# Substitutions in a minibinder against Desulfonatronum ferredoxin

The target was ferredoxin from Desulfonatronum.

Target sequence: MTNTKQSTNKADLELDLEHCSGCQACLEMCPEVFGWDDNLDKPVLKESSGPRDQVLQVAAFCPMDCIRVAGWKRDW

Starting binder sequence: PPNLPRETQRKARKIIPMTILSLFPDADANTLRRILRRAARHRAEGRRIMSRGLDSAVGRAMMRANGVSKADALIVFDSHLAAMQ

Structure prediction before any mutation:
């Protein structure tokens, strides 16, 4: 059994869009993971996981905490 | 809420995260979140931080590339901080 690259470099994420303001920061920061639904003015996931550092940066920036990253412990 | 054209707001939202990340290149996600939440509690300080970033060579290049004025970027950033309430 060897160390898998996806477990060290990728993070799983989910969207909680209930409070999403439509700011599009996630799309601009990580376009390979986030797409856009023009009808709802909200993001969609193109992938269920993405580069860990980028996804965490997007999650930290989201003003409404709409991006949930598996294994990330938010301090407050 | 700011009364700016939607396209102007979208362009500003494109450069704001990059500007913040350029100011704090070594911050982990919790540190970045703490910086933004502190800025939301202290809006004038938040605006000064963004202004400094927009005045940098990186910030100026991004504003030019996206056709966004500094004033509009600051208005949109302030609205972003307000949303963190």
């Amino acid at each position: 059994m060897t160390n898998t690259k996806q477990s060290t470099n990728k993070a799983d994420l989910e969207l909680d869009l209930e409070h999403c303001s439509g700011c599009q920061a996630c799309l601009e920061m990580c376009p390979e993971v986030f797409g856009w639904d023009d009808n709802l003015d909200k993001p969609v996931l193109k992938e269920s996981s993405g580069p860990r550092d980028q996804v965490l940066q997007v999650a930290a920036f989201c003003p409404m905490d709409c991006i949930r990253v598996a294994g990330w412990k938010r301090d407050w | 809420p700011p009364n700016l054209p939607r396209e102007t707001q979208r362009k500003a939202r494109k450069i704001i995260p990059m500007t913040i990340l350029s100011l704090f290149p070594d911050a982990d996600a919790n540190t970045l979140r703490r910086i933004l939440r502190r800025a939301a509690r202290h809006r004038a300080e938040g605006r000064r931080i963004m202004s400094r970033g927009l005045d940098s060579a990186v910030g100026r290049a991004m504003m030019r590339a996206n056709g966004v004025s500094k004033a509009d970027a600051l208005i949109v950033f302030d609205s972003h901080l307000a949303a963190m309430q």

None of these binders was made or tested; all structures and binding effects were computed.

## Round 1: Leu36Arg

With Leu36Arg, predicted binding came out far weaker than for the template, the best design so far, which at this point was the starting binder. Leu36, in the binder's helix 2, had rested against the target's Phe61, whereas the arginine variant could not be placed reliably on the target. A long, charged side chain probably suited this hydrophobic contact poorly, and leucine was kept.

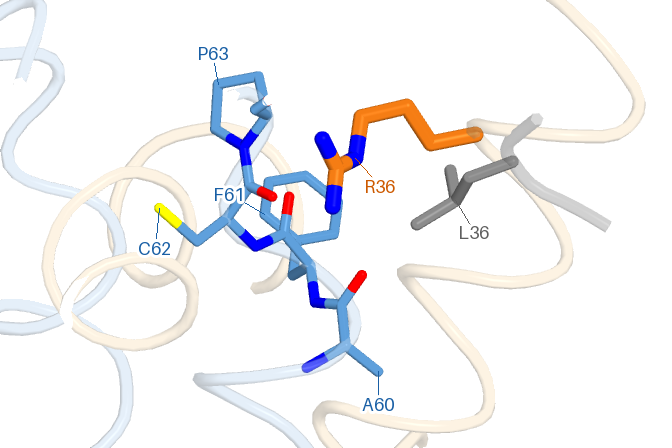
Leu36Arg laid onto the earlier pose near target Ala60, Phe61, Cys62 and Pro63, with the old side chain gray, the new one orange and target residues blue. Throughout, dashed lines are the polar contacts of just the one model drawn; the text follows the consensus of the predictions, so the two can differ.

## Round 2: Leu32Asn

Predicted binding deteriorated after Leu32Asn, which was discarded. Leu32, in helix 2, had grazed the target's Gln57 and Ala60. Asparagine grazed only Gln57, and binder Asn30 lost its hydrogen bond to the backbone of target Asp75. The polar amide may have weakened the packing at this edge of the interface.

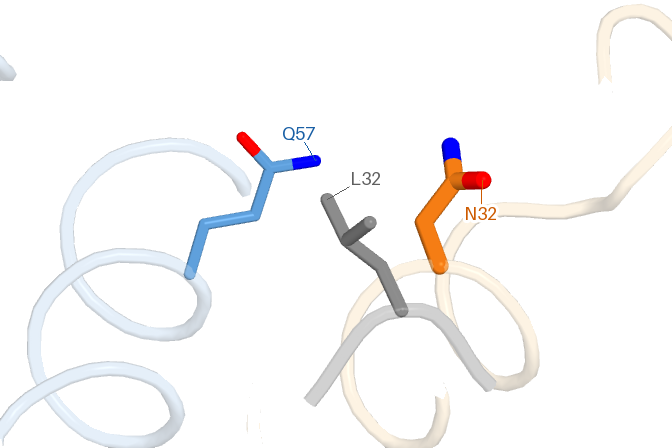
Leu32Asn near target Gln57, with the old binder laid onto the new pose.

## Round 3: Arg37Asn

Arg37Asn left predicted binding essentially where it was, so the template stood. Arg37, in helix 2, had formed a salt bridge with the target's Asp65 and leaned on Trp76, while asparagine only brushed Trp76. Binder Arg33 gained hydrogen bonds to the backbone of target Ala60 and Cys62, which may have offset the lost charge pair.

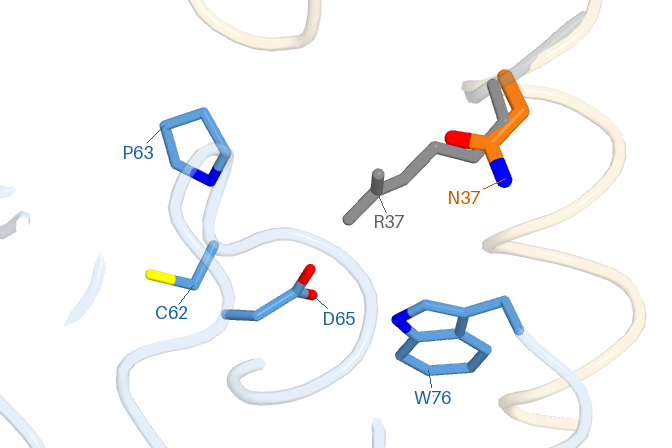
Arg37Asn with target Cys62, Pro63, Asp65 and Trp76.

## Round 4: Leu21Lys

For the Leu21Lys variant, predicted binding persisted about unchanged, and leucine stayed. This helix 1 position went from packing against the target's Gln57 to scarcely reaching it. Binder Arg13 picked up a contact with target Ala25, while binder Asn30 lost its bond to the target's Asp75 backbone. Close packing on the polar Gln57 seemed dispensable here.

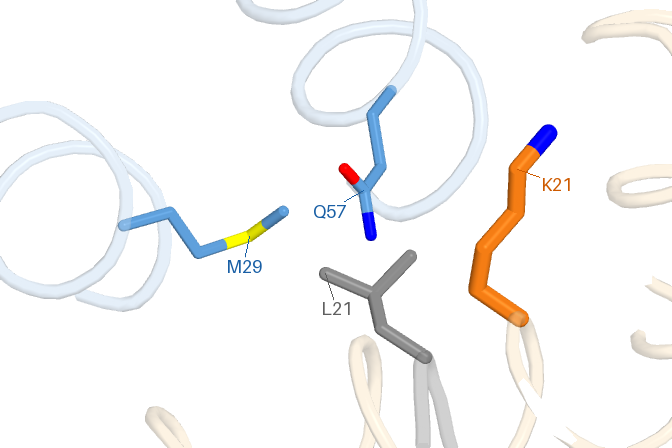
Leu21Lys with target Met29 and Gln57.

## Round 5: Thr31Glu

The predicted result for Thr31Glu was a gain in binding, and this variant became the template. Neither threonine nor glutamate made a lasting contact with the target from this helix 2 position, so the contacts did not explain the gain. Glutamate generally favors helices more than threonine does, and it may have steadied this arginine-rich helix.

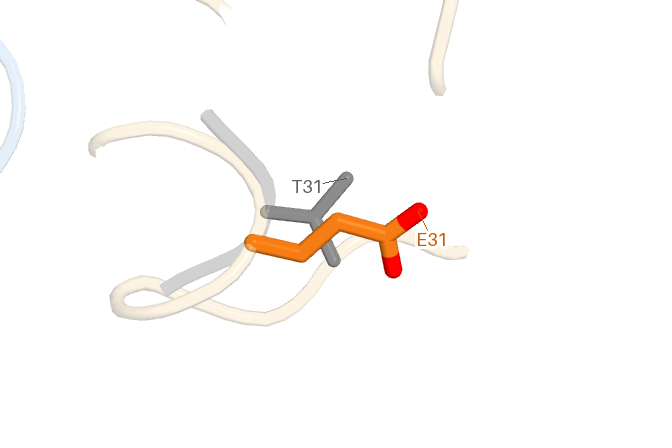
Thr31Glu, with no target residue close enough to be drawn.

## Round 6: His80Glu

Following His80Glu, the complex showed severely impaired binding in the prediction, and the substitution was dropped. His80, in helix 5, had hydrogen-bonded to the backbone of target Phe61 and packed against Phe61 and Pro63. With glutamate, no convincing binding mode emerged. A carboxylate offers neither a flat ring nor a hydrogen-bond donor, and this site probably relied on such features.

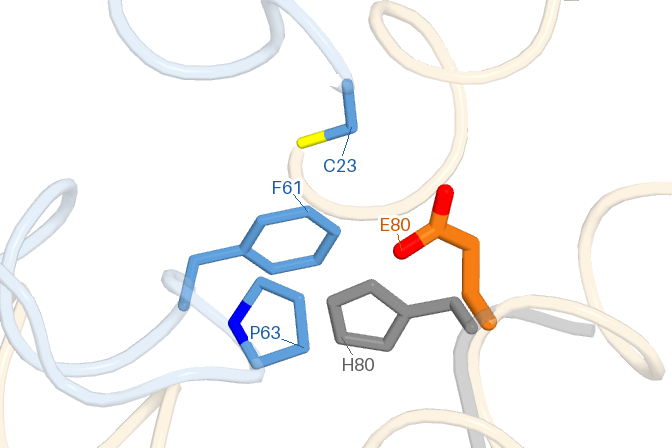
His80Glu laid onto the earlier pose near target Cys23, Phe61 and Pro63.

## Round 7: His80Tyr

With His80Tyr, predicted binding came out weaker than for the template, so histidine remained. Tyrosine preserved the backbone hydrogen bond and the packing with target Phe61 but lost Pro63. On the binder's helix 1, Ile20 and Leu21 took over contact with Phe61 from Ile16. A ring with a donor thus appeared better tolerated than a carboxylate, although the larger ring seemed to disturb the fit.

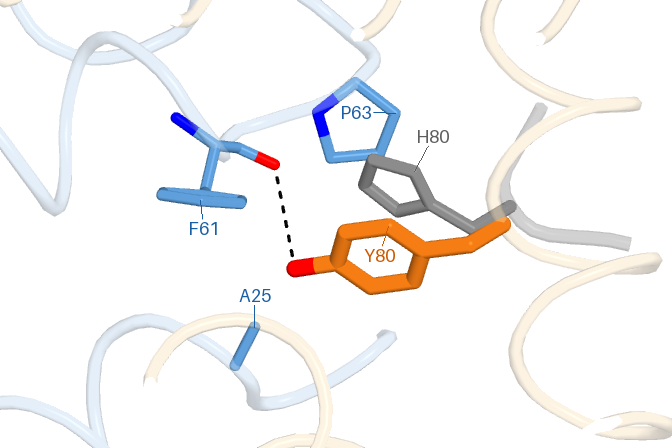
His80Tyr with target Ala25, Phe61 and Pro63.

## Round 8: Arg34Tyr

Predicted binding remained comparable after Arg34Tyr, which was not adopted. In the current template, Arg34 of helix 2 formed a salt bridge with the target's Asp75; tyrosine gave this up and lightly touched Trp76. Packing on target Arg74 passed from binder Asn30 to Arg33, and Asn30 lost its bond to the Asp75 backbone. The salt bridge was apparently not essential.

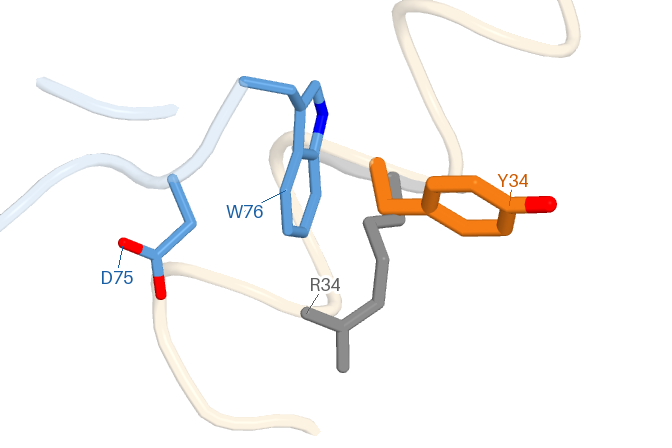
Arg34Tyr with target Asp75 and Trp76.

## Round 9: Arg33Ile

Arg33Ile pushed predicted binding sharply downward and was rejected. From helix 2, Arg33 had hydrogen-bonded to the backbone of target Ala60 and Cys62 while lying against Ala60 and Trp76. The isoleucine variant had no dependable placement on the target, probably because a short, nonpolar side chain could not reproduce those bonds.

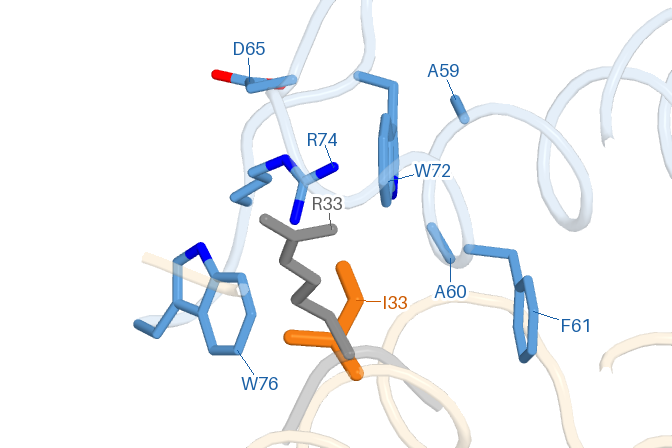
Arg33Ile with nearby target residues including Ala60, Phe61, Asp65 and Trp76.

## Round 10: Arg34Leu

For the Arg34Leu variant, predicted binding deteriorated, and arginine was retained. Leucine lost the salt bridge with target Asp75 and found no stable contact in its place. Binder Arg33 paired with Asp75 instead and packed on target Arg74, while binder Asn30 lost both its packing and its hydrogen bond with Asp75. Since tyrosine had been tolerated, lost charge alone could not explain the drop; a wholly nonpolar side chain may have suited this spot less well.

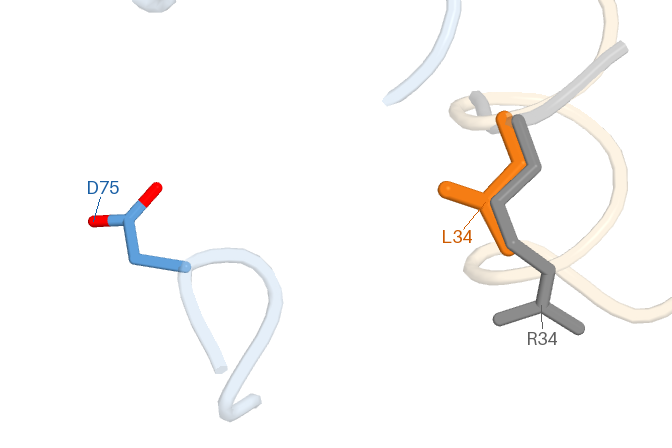
Arg34Leu with target Asp75.

## Round 11: Gln85Trp

The predicted result for Gln85Trp was a loss of binding relative to the template, which was kept. This loop residue at the binder's C terminus had no persistent target contact as either glutamine or tryptophan. The large aromatic ring found no partner, but the contacts gave no clear reason for the loss.

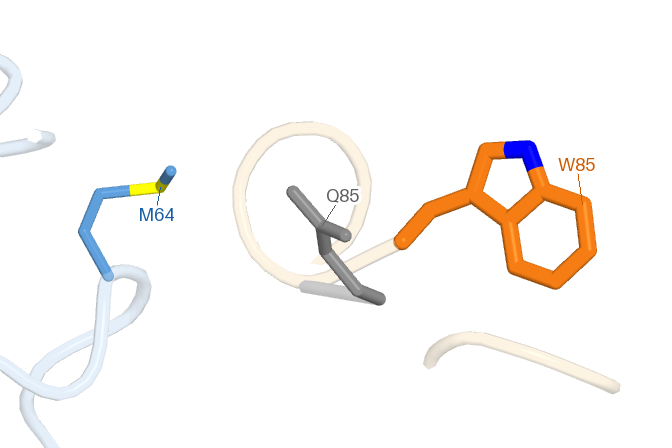
Gln85Trp with target Met64.

## Round 12: Arg33Met

Following Arg33Met, the modelled complex showed greatly impaired binding, and the template stayed as it was. Arg33's hydrogen bonds to target Ala60 and Cys62, and its packing on Ala60 and Trp76, gave way to an uncertain binding mode. Methionine is long and flexible, yet it fared as poorly as isoleucine. This suggested that the position needed arginine's charged, hydrogen-donating tip as well as its reach.

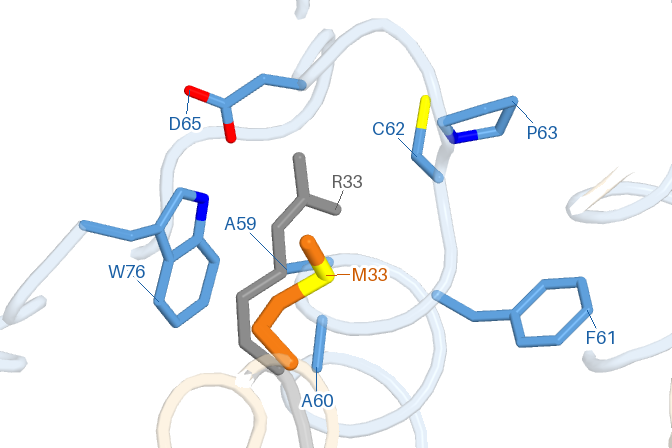
Arg33Met laid onto the earlier pose near target residues including Ala60, Cys62, Asp65 and Trp76.

## Round 13: Asn30Gln

With Asn30Gln, predicted binding came out weaker, and the substitution was set aside. Asn30, in helix 2, had nestled against the target's Trp72, Arg74 and Asp75 and hydrogen-bonded to the backbone of Lys73 and Asp75. Glutamine only skimmed Trp72 and Lys73. In helix 1, binder Met18 gained contact with target Met29, but binder Arg10 lost target Glu28 and binder Arg13 lost its bond to the target's Cys23 backbone. The extra methylene probably carried the amide out of position.

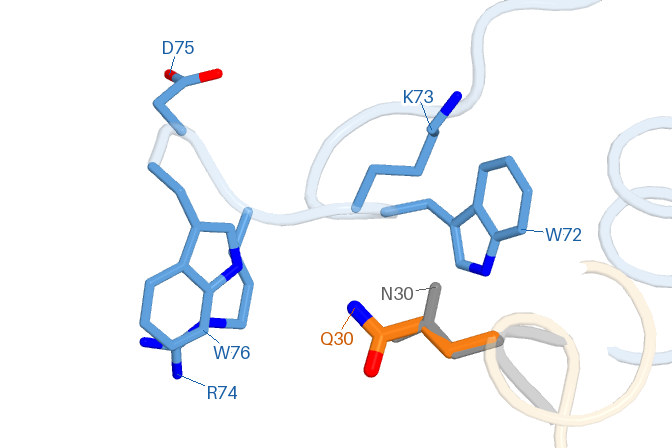
Asn30Gln with the target segment from Trp72 to Trp76.

## Round 14: Arg34Lys

Predicted binding remained comparable after Arg34Lys, leaving the template in place. Lysine maintained the salt bridge with target Asp75. Binder Asn30 lost its bond to the Asp75 backbone but gained packing on target Trp76, and binder Arg33 added packing and a backbone hydrogen bond with target Pro63. Arginine, lysine and tyrosine all end in a polar group, which may be why they performed alike where leucine fell short.

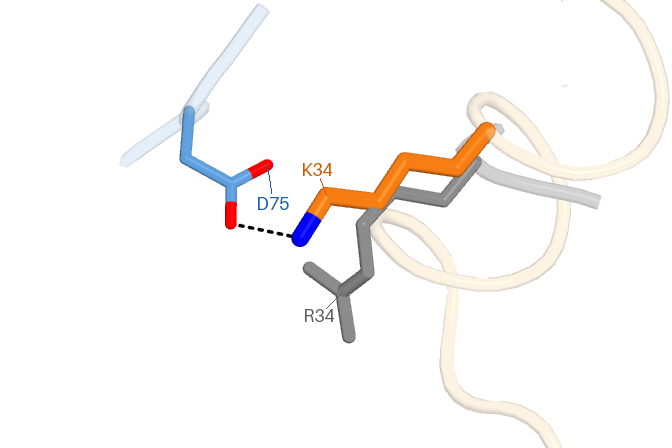
Arg34Lys with target Asp75.

## Round 15: Leu36Phe

Leu36Phe drove predicted binding steeply downward and was not carried forward. Leucine had packed against target Phe61, but the phenylalanine variant settled into no trustworthy arrangement. With both arginine and phenylalanine faring so badly, hydrophobicity alone seemed insufficient: the space probably had little room for anything larger than leucine.

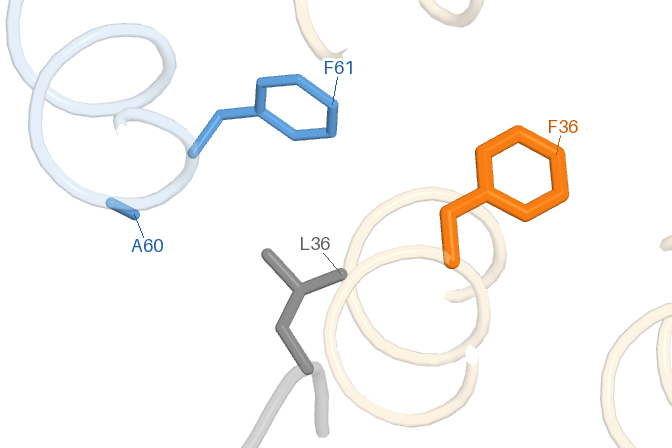
Leu36Phe laid onto the earlier pose near target Ala60 and Phe61.

## Round 16: Ala83Phe

For the Ala83Phe variant, predicted binding declined, so alanine stayed. Ala83, in helix 5, had sat against target Pro63, and phenylalanine kept that contact while also reaching target Ser21. However, binder His80 stopped packing on target Phe61, and binder Ile20 and Leu21 again replaced Ile16 there. As with His80Tyr, added bulk in helix 5 seemed to shift the fit around Phe61.

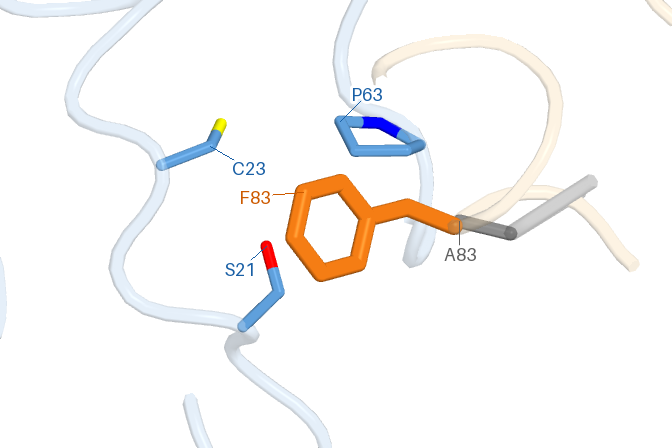
Ala83Phe with target Ser21, Cys23 and Pro63.

## Round 17: Pro17Leu

The predicted result for Pro17Leu was a large gain in binding, and the variant became the template. In helix 1, leucine packed against the same target residues as proline had, Met29 and Phe61. Binder Arg6 gained a hydrogen bond to the target's Gly22 backbone and packing on Gln24, while binder Arg13 traded its bond to the target's Cys23 backbone for packing on Phe61. Leucine probably filled the hydrophobic patch better. It also restored the backbone NH that proline lacks, which may have made the helix more regular.

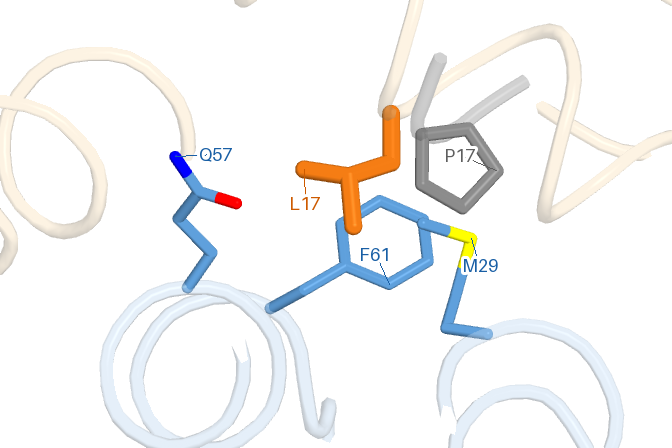
Pro17Leu with target Met29, Gln57 and Phe61.

## The resulting design

The best design carried Pro17Leu+Thr31Glu. It had a confidently modelled interface and was predicted to bind far better than the starting binder.

Final binder sequence: PPNLPRETQRKARKIILMTILSLFPDADANELRRILRRAARHRAEGRRIMSRGLDSAVGRAMMRANGVSKADALIVFDSHLAAMQ

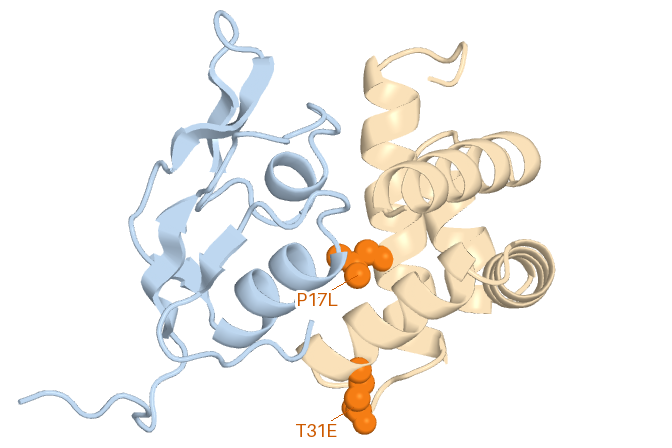
The whole final complex, with the target pale blue, the binder pale orange and the side chains of Pro17Leu+Thr31Glu as orange spheres.

## What this target wants from a binder

The predictions favored a closely fitted hydrophobic surface around the target's Phe61 and Met29. On the binder, this meant leucine rather than proline at 17 and leucine rather than a larger residue at 36, with leucine also preferred to asparagine at nearby 32. Beside the target's Phe61 and Pro63, they favored histidine at binder position 80 and a small side chain at 83.

They also favored precise hydrogen bonds to the target's backbone, from binder Arg33 to Ala60 and Cys62 and from binder Asn30 to the stretch around Lys73. Binder Arg6 and Arg10 formed salt bridges with target Asp41 and Glu28 in the final model, though neither position was varied. Binder positions 21, 34 and 37 were more forgiving, with 34 accepting the polar-tipped side chains tried. Away from the contacts, glutamate was preferred to threonine at 31.

The changes to avoid, according to the predictions, were extra bulk at binder positions 36, 80, 83 and 85, a negative charge at 80, a longer amide at 30, and nonpolar replacements for the arginines at 33 and 34.